Client: A histidine on one of the target's helices sits at the centre of this site, with antibody side chains gathered around it. The target is a RapZ C-terminal domain-containing protein from Nocardiopsis.

Its sequence is: MNTLPEDLSGLTDRGAIKVLITSFGALHQDPPSGDAITVDLTKALHNPHTDPKMRTLTGLDHAVRRHMETTPGSRAVVERTVDRVLAAMAYHDGHGELTEVHVYCQGGRHRSVWVAEETAAHLRALGIGVEVEHRHIFRGVVQP

The starting antibody Fv is: VH: QITLKESGPTLVKPTQTLTLTCTVSGFSLADYHMHWIRQPPGKALEWLGVIVRFGHKNYNAAFMSRLTITKDNSKNQVVLTMNNMDPVDTATYYCARYDVDIEYLDYWGQGTLVTVSS VL: DIQMTQSPSSLSASVGDRVTITCKASQDISNYFAWYQQKPGKAPKLLIYDGSNRYTGVPDRFSGSGYGTDFTFTISSLQPEDIATYFCQQAKPPSLTFGQGTKLEIK

In silico complex, binder last:
């Protein structure tokens, strides 16, 4: 389970961002460019957008975060994403490159935002420099 | 009720290995990161390391050659092992829970004093 | 590593007094900062996180402010049950660093 090197000092340089995580919504037809670890949530997690109280909220709001924490499969997605990032980092860091992660759901406001933030929080707790971009978090609600 | 309780030996001889167990209740170790922190007498708290809820670990560089943190979610236990103890390692040892949402240590154990002497 | 300089090391005040404790970080830590209370023989208790947010259940007489390197903790009207050691913490990964603490006593 533990795929990290015994010595994390090379991966935990506090002055350097090593991982960039971008969330987006597939319905906006405006995906980020470039090679990345891709996390597709469009069919993997229950969409909180169908709850009227959550429709105007985002994956940064506590109500959505609590909902996502109890959604079946959400923890496993975060865990797998963390593992994928850690596995990739030794190569990319050794070549002076960022490890990039693209996380998407349909609207890009709830599921993908939550997964991106949780993944970043776990990596930061391990001392890894992570930057998060939410590409579509403030776009209007896209009708299905 | 959320509780954390450190247990283990209170006296250790130099060069011996210290093993401390943090037993938790009121929450699942699958949901929270767990930290070990110590306080030498008259000195500031020192962070030792973390085991995140998924099992990955990170240690303070000053101690990493001597530390191991493991856990068993089914037993509600987090274990600190510290090799080659020295009198300067005399301290009160704490386990603490890290809330992943607020990103701070929200609950601590009461601590256990470990004395390292001949 | 990031050093935390906390002052004063001890403080004596009367019930009803306004009490102020400070911490200074050796480098910019944004608002990645917390205050804790520890009563003798008891576990530390989180009071303030992110520099200024009161943790659940913390009375509103406790407050925190600051950003960057200088942080302040205030008890607006000291109560008898506030006798404790208070310590600060920087929370900017990968390590956590703590202030040495301030022992607060009632006159």
């Amino acid at each position: 389970m533990n795929t990290l090197p015994e010595d994390l000092s090379g991966l935990t340089d506090r002055g350097a961002i090593k991982v960039l995580i971008t969330s987006f919504g597939a319905l906006h037809q405006d995906p980020p460019s470039g090679d990345a670890i891709t996390v597709d949530l469009t069919k993997a997690l229950h969409n909180p957008h169908t709850d009227p109280k959550m429709r105007t909220l985002t994956g940064l709001d506590h109500a959505v975060r609590r909902h996502m924490e109890t959604t079946p499969g959400s923890r496993a997605v975060v865990e797998r994403t963390v593992d994928r990032v850690l596995a990739a980092m030794a190569y990319h860091d050794g070549h002076g490159e960022l490890t990039e992660v693209h996380v998407y759901c349909q609207g890009g406001r709830h599921r993908s935002v939550w997964v991106a933030e949780e993944t970043a929080a776990h990596l930061r707790a391990l001392g890894i420099g992570v930057e998060v971009e939410h590409r579509h978090i403030f776009r209007g609600v896209v009708q299905p | 009720q959320i509780t954390l309780k450190e247990s283990g030996p209170t006296l250790v001889k130099p060069t011996q290995t210290l093993t401390l167990t943090c037993t938790v209740s009121g929450f699942s170790l699958a949901d929270y990161h767990m930290h070990w922190i110590r306080q030498p007498p008259g000195k500031a708290l020192e962070w030792l390391g973390v085991i995140v809820r998924f099992g990955h670990k990170n240690y303070n560089a000053a101690f990493m050659s001597r530390l191991t943190i493991t856990k068993d979610n089914s037993k509600n236990q987090v274990v600190l092992t510290m090799n080659n103890m020295d009198p300067v390692d005399t301290a009160t040892y704490y386990c603490a829970r890290y809330d992943v949402d607020i990103e701070y240590l929200d609950y601590w154990g009461q601590g256990t004093l470990v004395t390292v002497s001949s | 590593d990031i050093q935390m300089t906390q002052s004063p090391s001890s403080l004596s005040a009367s019930v009803g007094d306004r009490v102020t404790i400070t911490c200074k970080a050796s480098q910019d830590i944004s608002n990645y900062f917390a205050w804790y209370q520890q009563k003798p023989g008891k576990a530390p208790k989180l009071l303030i996180y992110d520099g200024s947010n009161r943790y659940t259940g913390v009375p509103d007489r406790f407050s925190g402010s600051g950003y960057g390197t200088d942080f302040t903790f205030t008890i607006s009207s000291l109560q008898p049950e506030d006798i404790a050691t208070y310590f600060c913490q920087q929370a900017k990964p990968p390590s956590l660093t703590f202030g040495q603490g301030t022992k607060l006593e009632i006159k």

What holds them together?

Consultant: Every structure and binding change here is a computational prediction rather than an observation. Numbering is sequential along each chain; binder residues carry VH or VL, and the others are the target's.

Your histidine is H122, touched by VH H33, VH R53 and VH F54. CDR-H2 also covers the nonpolar V78, L86 and L126, while CDR-L3 meets a target loop around R14. Each variant is compared with the incumbent, the best design so far.

Client: What does VL P93K do? That CDR-L3 proline rests against R124.

Consultant: The modelled interface improves, and this becomes the incumbent. The lysine lies against D13, and the pose shifts, letting VH K57 form a backbone hydrogen bond with N2. The benefit may come from this repositioning as much as from placing a positive charge near an aspartate.

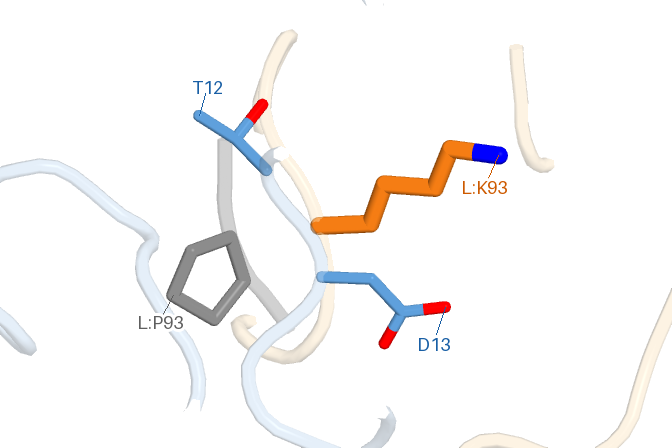
VL P93K near target T12 and D13, with the old binder laid onto the new pose, the old side chain gray, the new one orange and target residues blue. Each close-up shows one of several predicted models, with close polar atoms joined by dashes; the text counts only contacts that most of the models share.

Client: And VH R53I with VH E103Q? The arginine forms salt bridges with E69 and E118 and hydrogen-bonds to H122; the glutamate pairs with R14.

Consultant: Predicted binding is about the same, so the incumbent stays. The isoleucine still touches H122, and the glutamine hydrogen-bonds to R14. The lost salt bridges may be worth little overall here, though one mutation could mask the other.

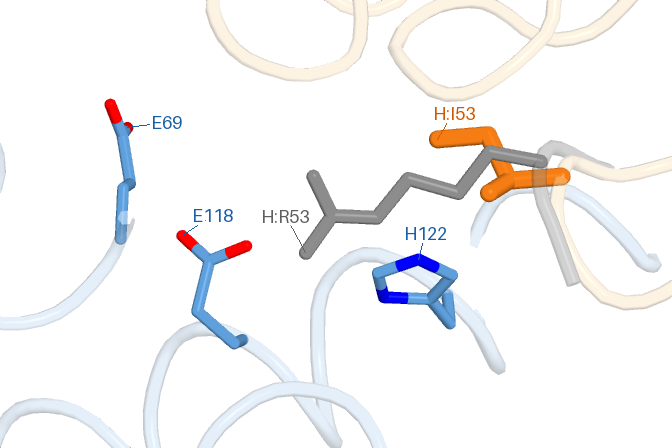
VH R53I with target E69, E118 and H122.

Client: Suppose that arginine changes through VH R53Y, together with VH Y98F, where the tyrosine touches A125?

Consultant: This variant is predicted to bind far worse. VH Y53 hydrogen-bonds to E118 but loses H122, while VH F98 keeps A125. A poorly fitting ring or the missing hydroxyl could be responsible; the pair doesn't separate them.

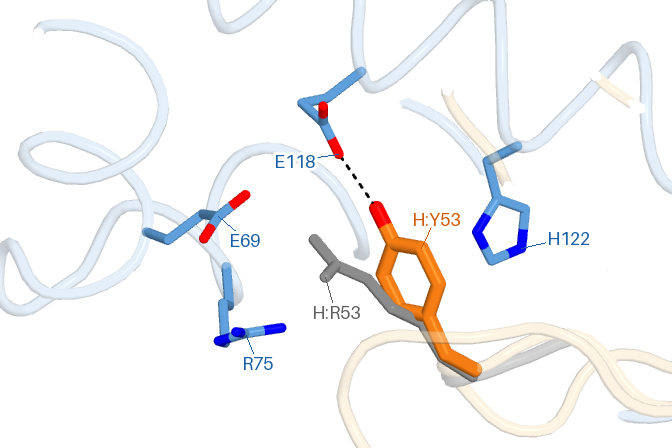
VH R53Y among target E69, R75, E118 and H122.

Client: What about VH V100S plus VL P94L? The valine has no lasting target contact, and the proline sits against T12 and G127.

Consultant: The modelled interaction gets stronger, and both mutations carry forward. The serine only grazes A121. The leucine nestles against L126 and G127, and its backbone hydrogen-bonds to T12. Replacing proline frees a backbone NH, which plausibly helps, although neither mutation is tested alone.

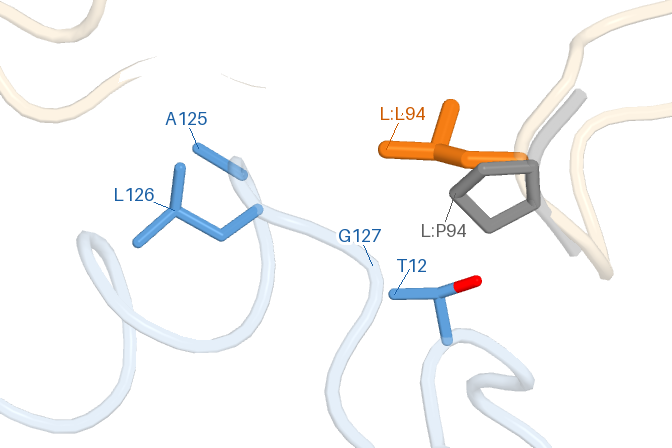
VL P94L beside target T12, A125, L126 and G127.

Client: VH D101, in CDR-H3, has a salt bridge to R65. How does VH D101L fare?

Consultant: The modelled interface deteriorates. Leucine hardly reaches R65, so it probably gives up a charge pair without gaining useful packing.

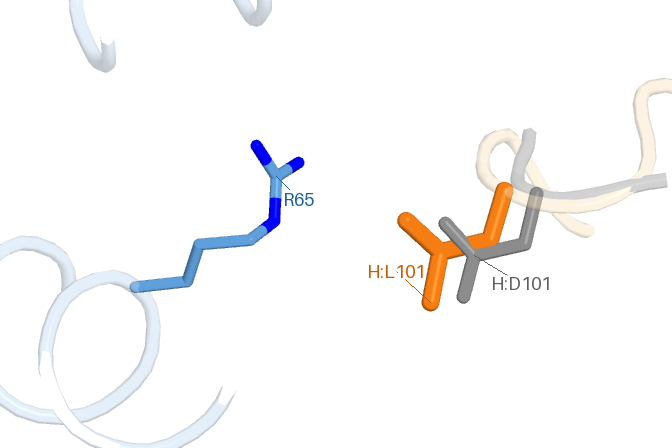
VH D101L next to target R65.

Client: And reversing that charge with VH D101R, alongside VH V52T? The CDR-H2 valine leans on A125 and L126.

Consultant: The pair is predicted to bind better and becomes the incumbent. The threonine keeps L126 and adds a hydrogen bond to H122. The arginine, despite nearby R65, takes over the E69 salt bridge from VH R53, and a repulsion between VH D31 and E69 disappears. Either mutation could supply the gain.

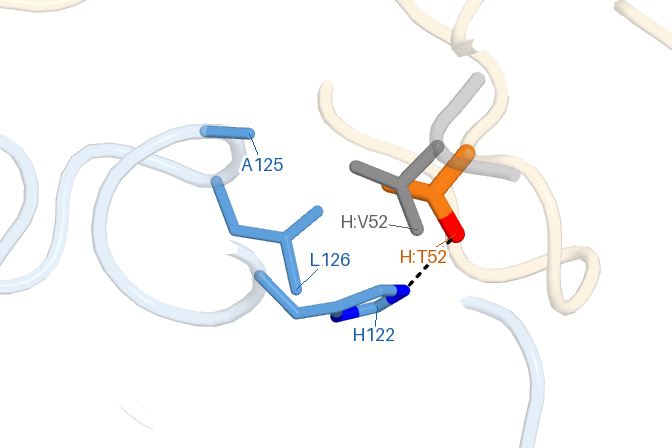
VH V52T with target H122, A125 and L126.

Client: What happens with VL Y32F and VL K92N? The CDR-L1 tyrosine lies against R14; the lysine pairs with D13 and makes a backbone hydrogen bond with R14.

Consultant: The modelled interaction gets much weaker. Both R14 contacts survive, but the D13 salt bridge goes, as does the one between VH R101 and E69. Lost charge pairing is a likely cause, though the tyrosine's hydroxyl may matter too.

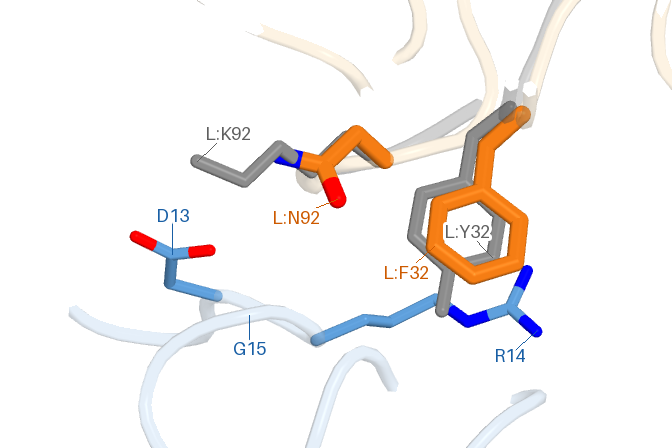
VL K92N and VL Y32F by target D13, R14 and G15.

Client: How about VH T52H with VH F54R? The threonine contacts H122 and L126, and the phenylalanine lies across R75, V78, E79 and H122.

Consultant: It is predicted to bind far worse. No reliable pose emerges, so I can't describe new contacts. Histidine may crowd a small space, or arginine may be ill-suited to the surface the ring covers.

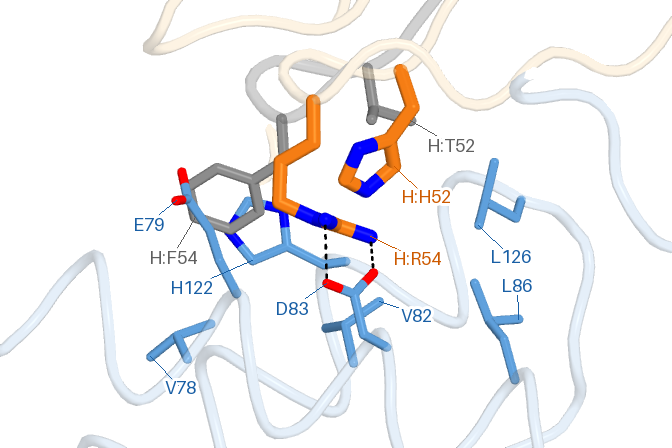
VH F54R and VH T52H with target V78, E79, V82, D83, L86, H122 and L126.

Client: Take VH R101S with VL L96Q. The arginine pairs with E69, while the leucine makes no consistent target contact.

Consultant: Here the modelled interface deteriorates sharply. Neither new residue holds on to the target, although VH R53 regains E69. Serine may be too short and lack the needed charge, or the glutamine may disturb the antibody's own packing.

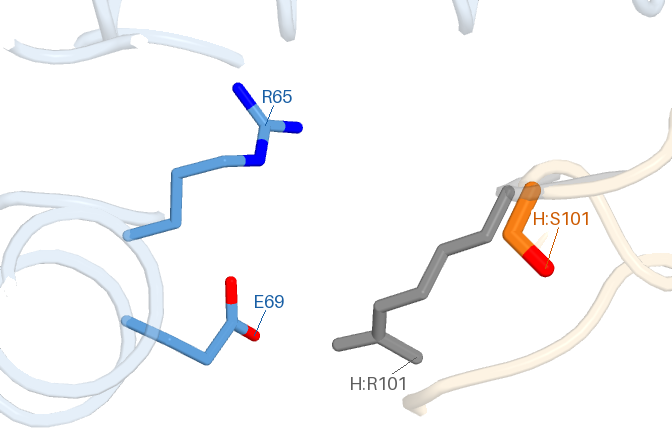
VH R101S near target R65 and E69.

Client: VH E103D shortens the CDR-H3 side chain that pairs with R14. Does that matter?

Consultant: Yes, the modelled interaction gets weaker. Aspartate still forms the salt bridge, but VH R101 loses E69. Perhaps reaching R14 with a shorter side chain pulls the loop out of place.

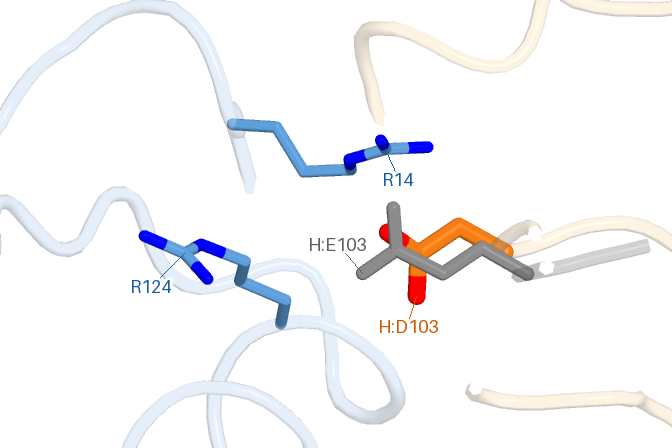
VH E103D with target R14 and R124.

Client: What if VH E103D comes with VL K92H, changing the salt-bridge partners of both R14 and D13?

Consultant: That combination is predicted to bind far worse than the incumbent. The histidine keeps the backbone bond to R14 but has no bridge to D13, and the aspartate now only brushes R14. VL Y32 also loses R14, and VH R101 loses E69. Since the aspartate alone costs less, the mostly neutral histidine probably adds to the damage.

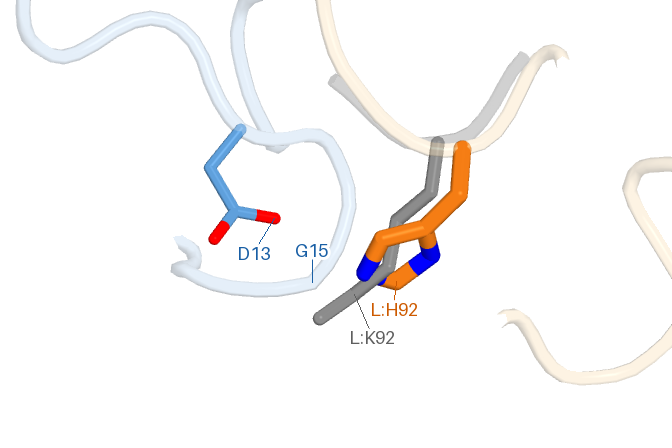
VL K92H beside target D13 and G15.

Client: And VH R53H alone? In the incumbent, that arginine pairs with E118, touches H122 and sits close to R75.

Consultant: The modelled interaction is essentially unchanged, and the incumbent stands. Histidine stays against H122, while the E118 bridge and the pairing of VH R101 with E69 are lost. Relief from repulsion by R75 may offset that.

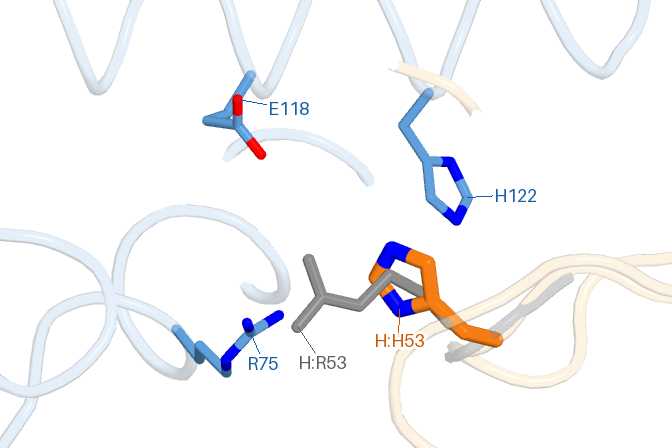
VH R53H among target R75, E118 and H122.

Client: What does VH E103Q do by itself, removing the charge that pairs with R14?

Consultant: The variant is predicted to bind worse. Glutamine keeps a hydrogen bond to R14, probably a poorer substitute for the salt bridge, and VH R101 again loses E69. The earlier variant containing this mutation holds level, but it also carries VH R53I and lacks VH R101, so context may matter.

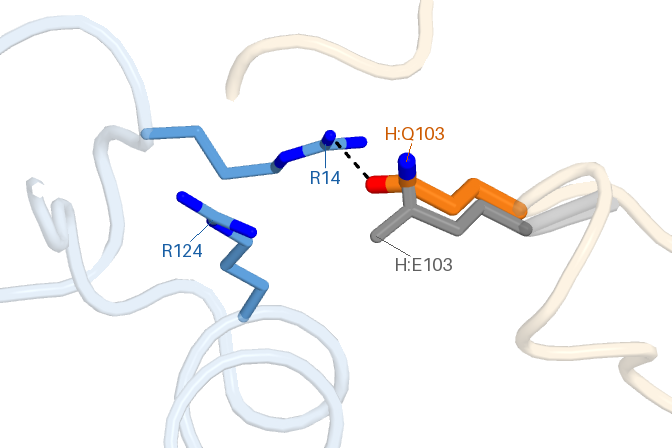
VH E103Q with target R14 and R124.

Client: VL Q27, in CDR-L1, has no regular partner on the target. What comes of VL Q27R?

Consultant: Predicted binding hardly moves, so the mutation isn't kept. The arginine does form a salt bridge with D13; the contacts don't explain why that brings no gain.

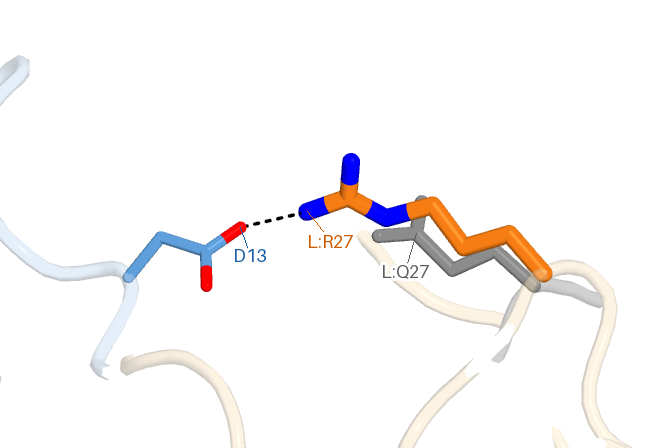
VL Q27R near target D13.

Client: And VL K92R, at the lysine that holds D13 and the backbone of R14?

Consultant: The modelled interface is about as good as before, and the lysine stays. Arginine preserves both interactions and also rests against D13, suggesting that either positive side chain serves.

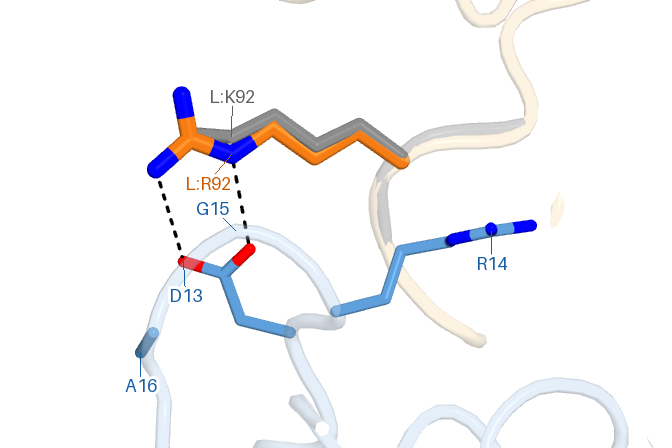
VL K92R by target D13, R14, G15 and A16.

Client: Which design comes out best overall?

Consultant: The incumbent, with VH V52T, VH V100S, VH D101R, VL P93K and VL P94L. It is predicted to bind far better than the start, and its interface is modelled with confidence.

Its sequence is: VH: QITLKESGPTLVKPTQTLTLTCTVSGFSLADYHMHWIRQPPGKALEWLGVITRFGHKNYNAAFMSRLTITKDNSKNQVVLTMNNMDPVDTATYYCARYDSRIEYLDYWGQGTLVTVSS VL: DIQMTQSPSSLSASVGDRVTITCKASQDISNYFAWYQQKPGKAPKLLIYDGSNRYTGVPDRFSGSGYGTDFTFTISSLQPEDIATYFCQQAKKLSLTFGQGTKLEIK

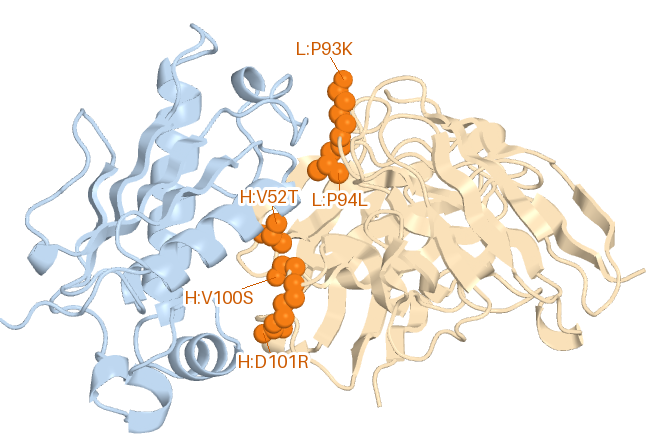
The whole final complex, with the target pale blue, the binder pale orange and side chains that differ from the start as orange spheres.

Client: So what does this target want from a binder?

Consultant: On the helices, the predictions favor a close fit around H122 and L126: a small side chain such as VH T52 and the aromatic VH F54, with VH H56 hydrogen-bonding to D83. VH position 53 is more tolerant, as the variants that keep its H122 contact hold level. VH position 101 does best with a charged residue that finds a partner, such as arginine reaching E69.

At the target's loop, they favor lysine or arginine at VL position 92 for D13, and glutamate at VH position 103 for R14, where both length and charge appear to count. VL K93 and VL L94 complete that contact in place of prolines.

They argue against leucine at VH position 101 and against shortening or neutralizing VH E103. More tentatively, because these mutations come in pairs, avoid removing the charge of VL K92 or enlarging VH T52 while replacing VH F54. An extra salt bridge alone doesn't ensure better predicted binding.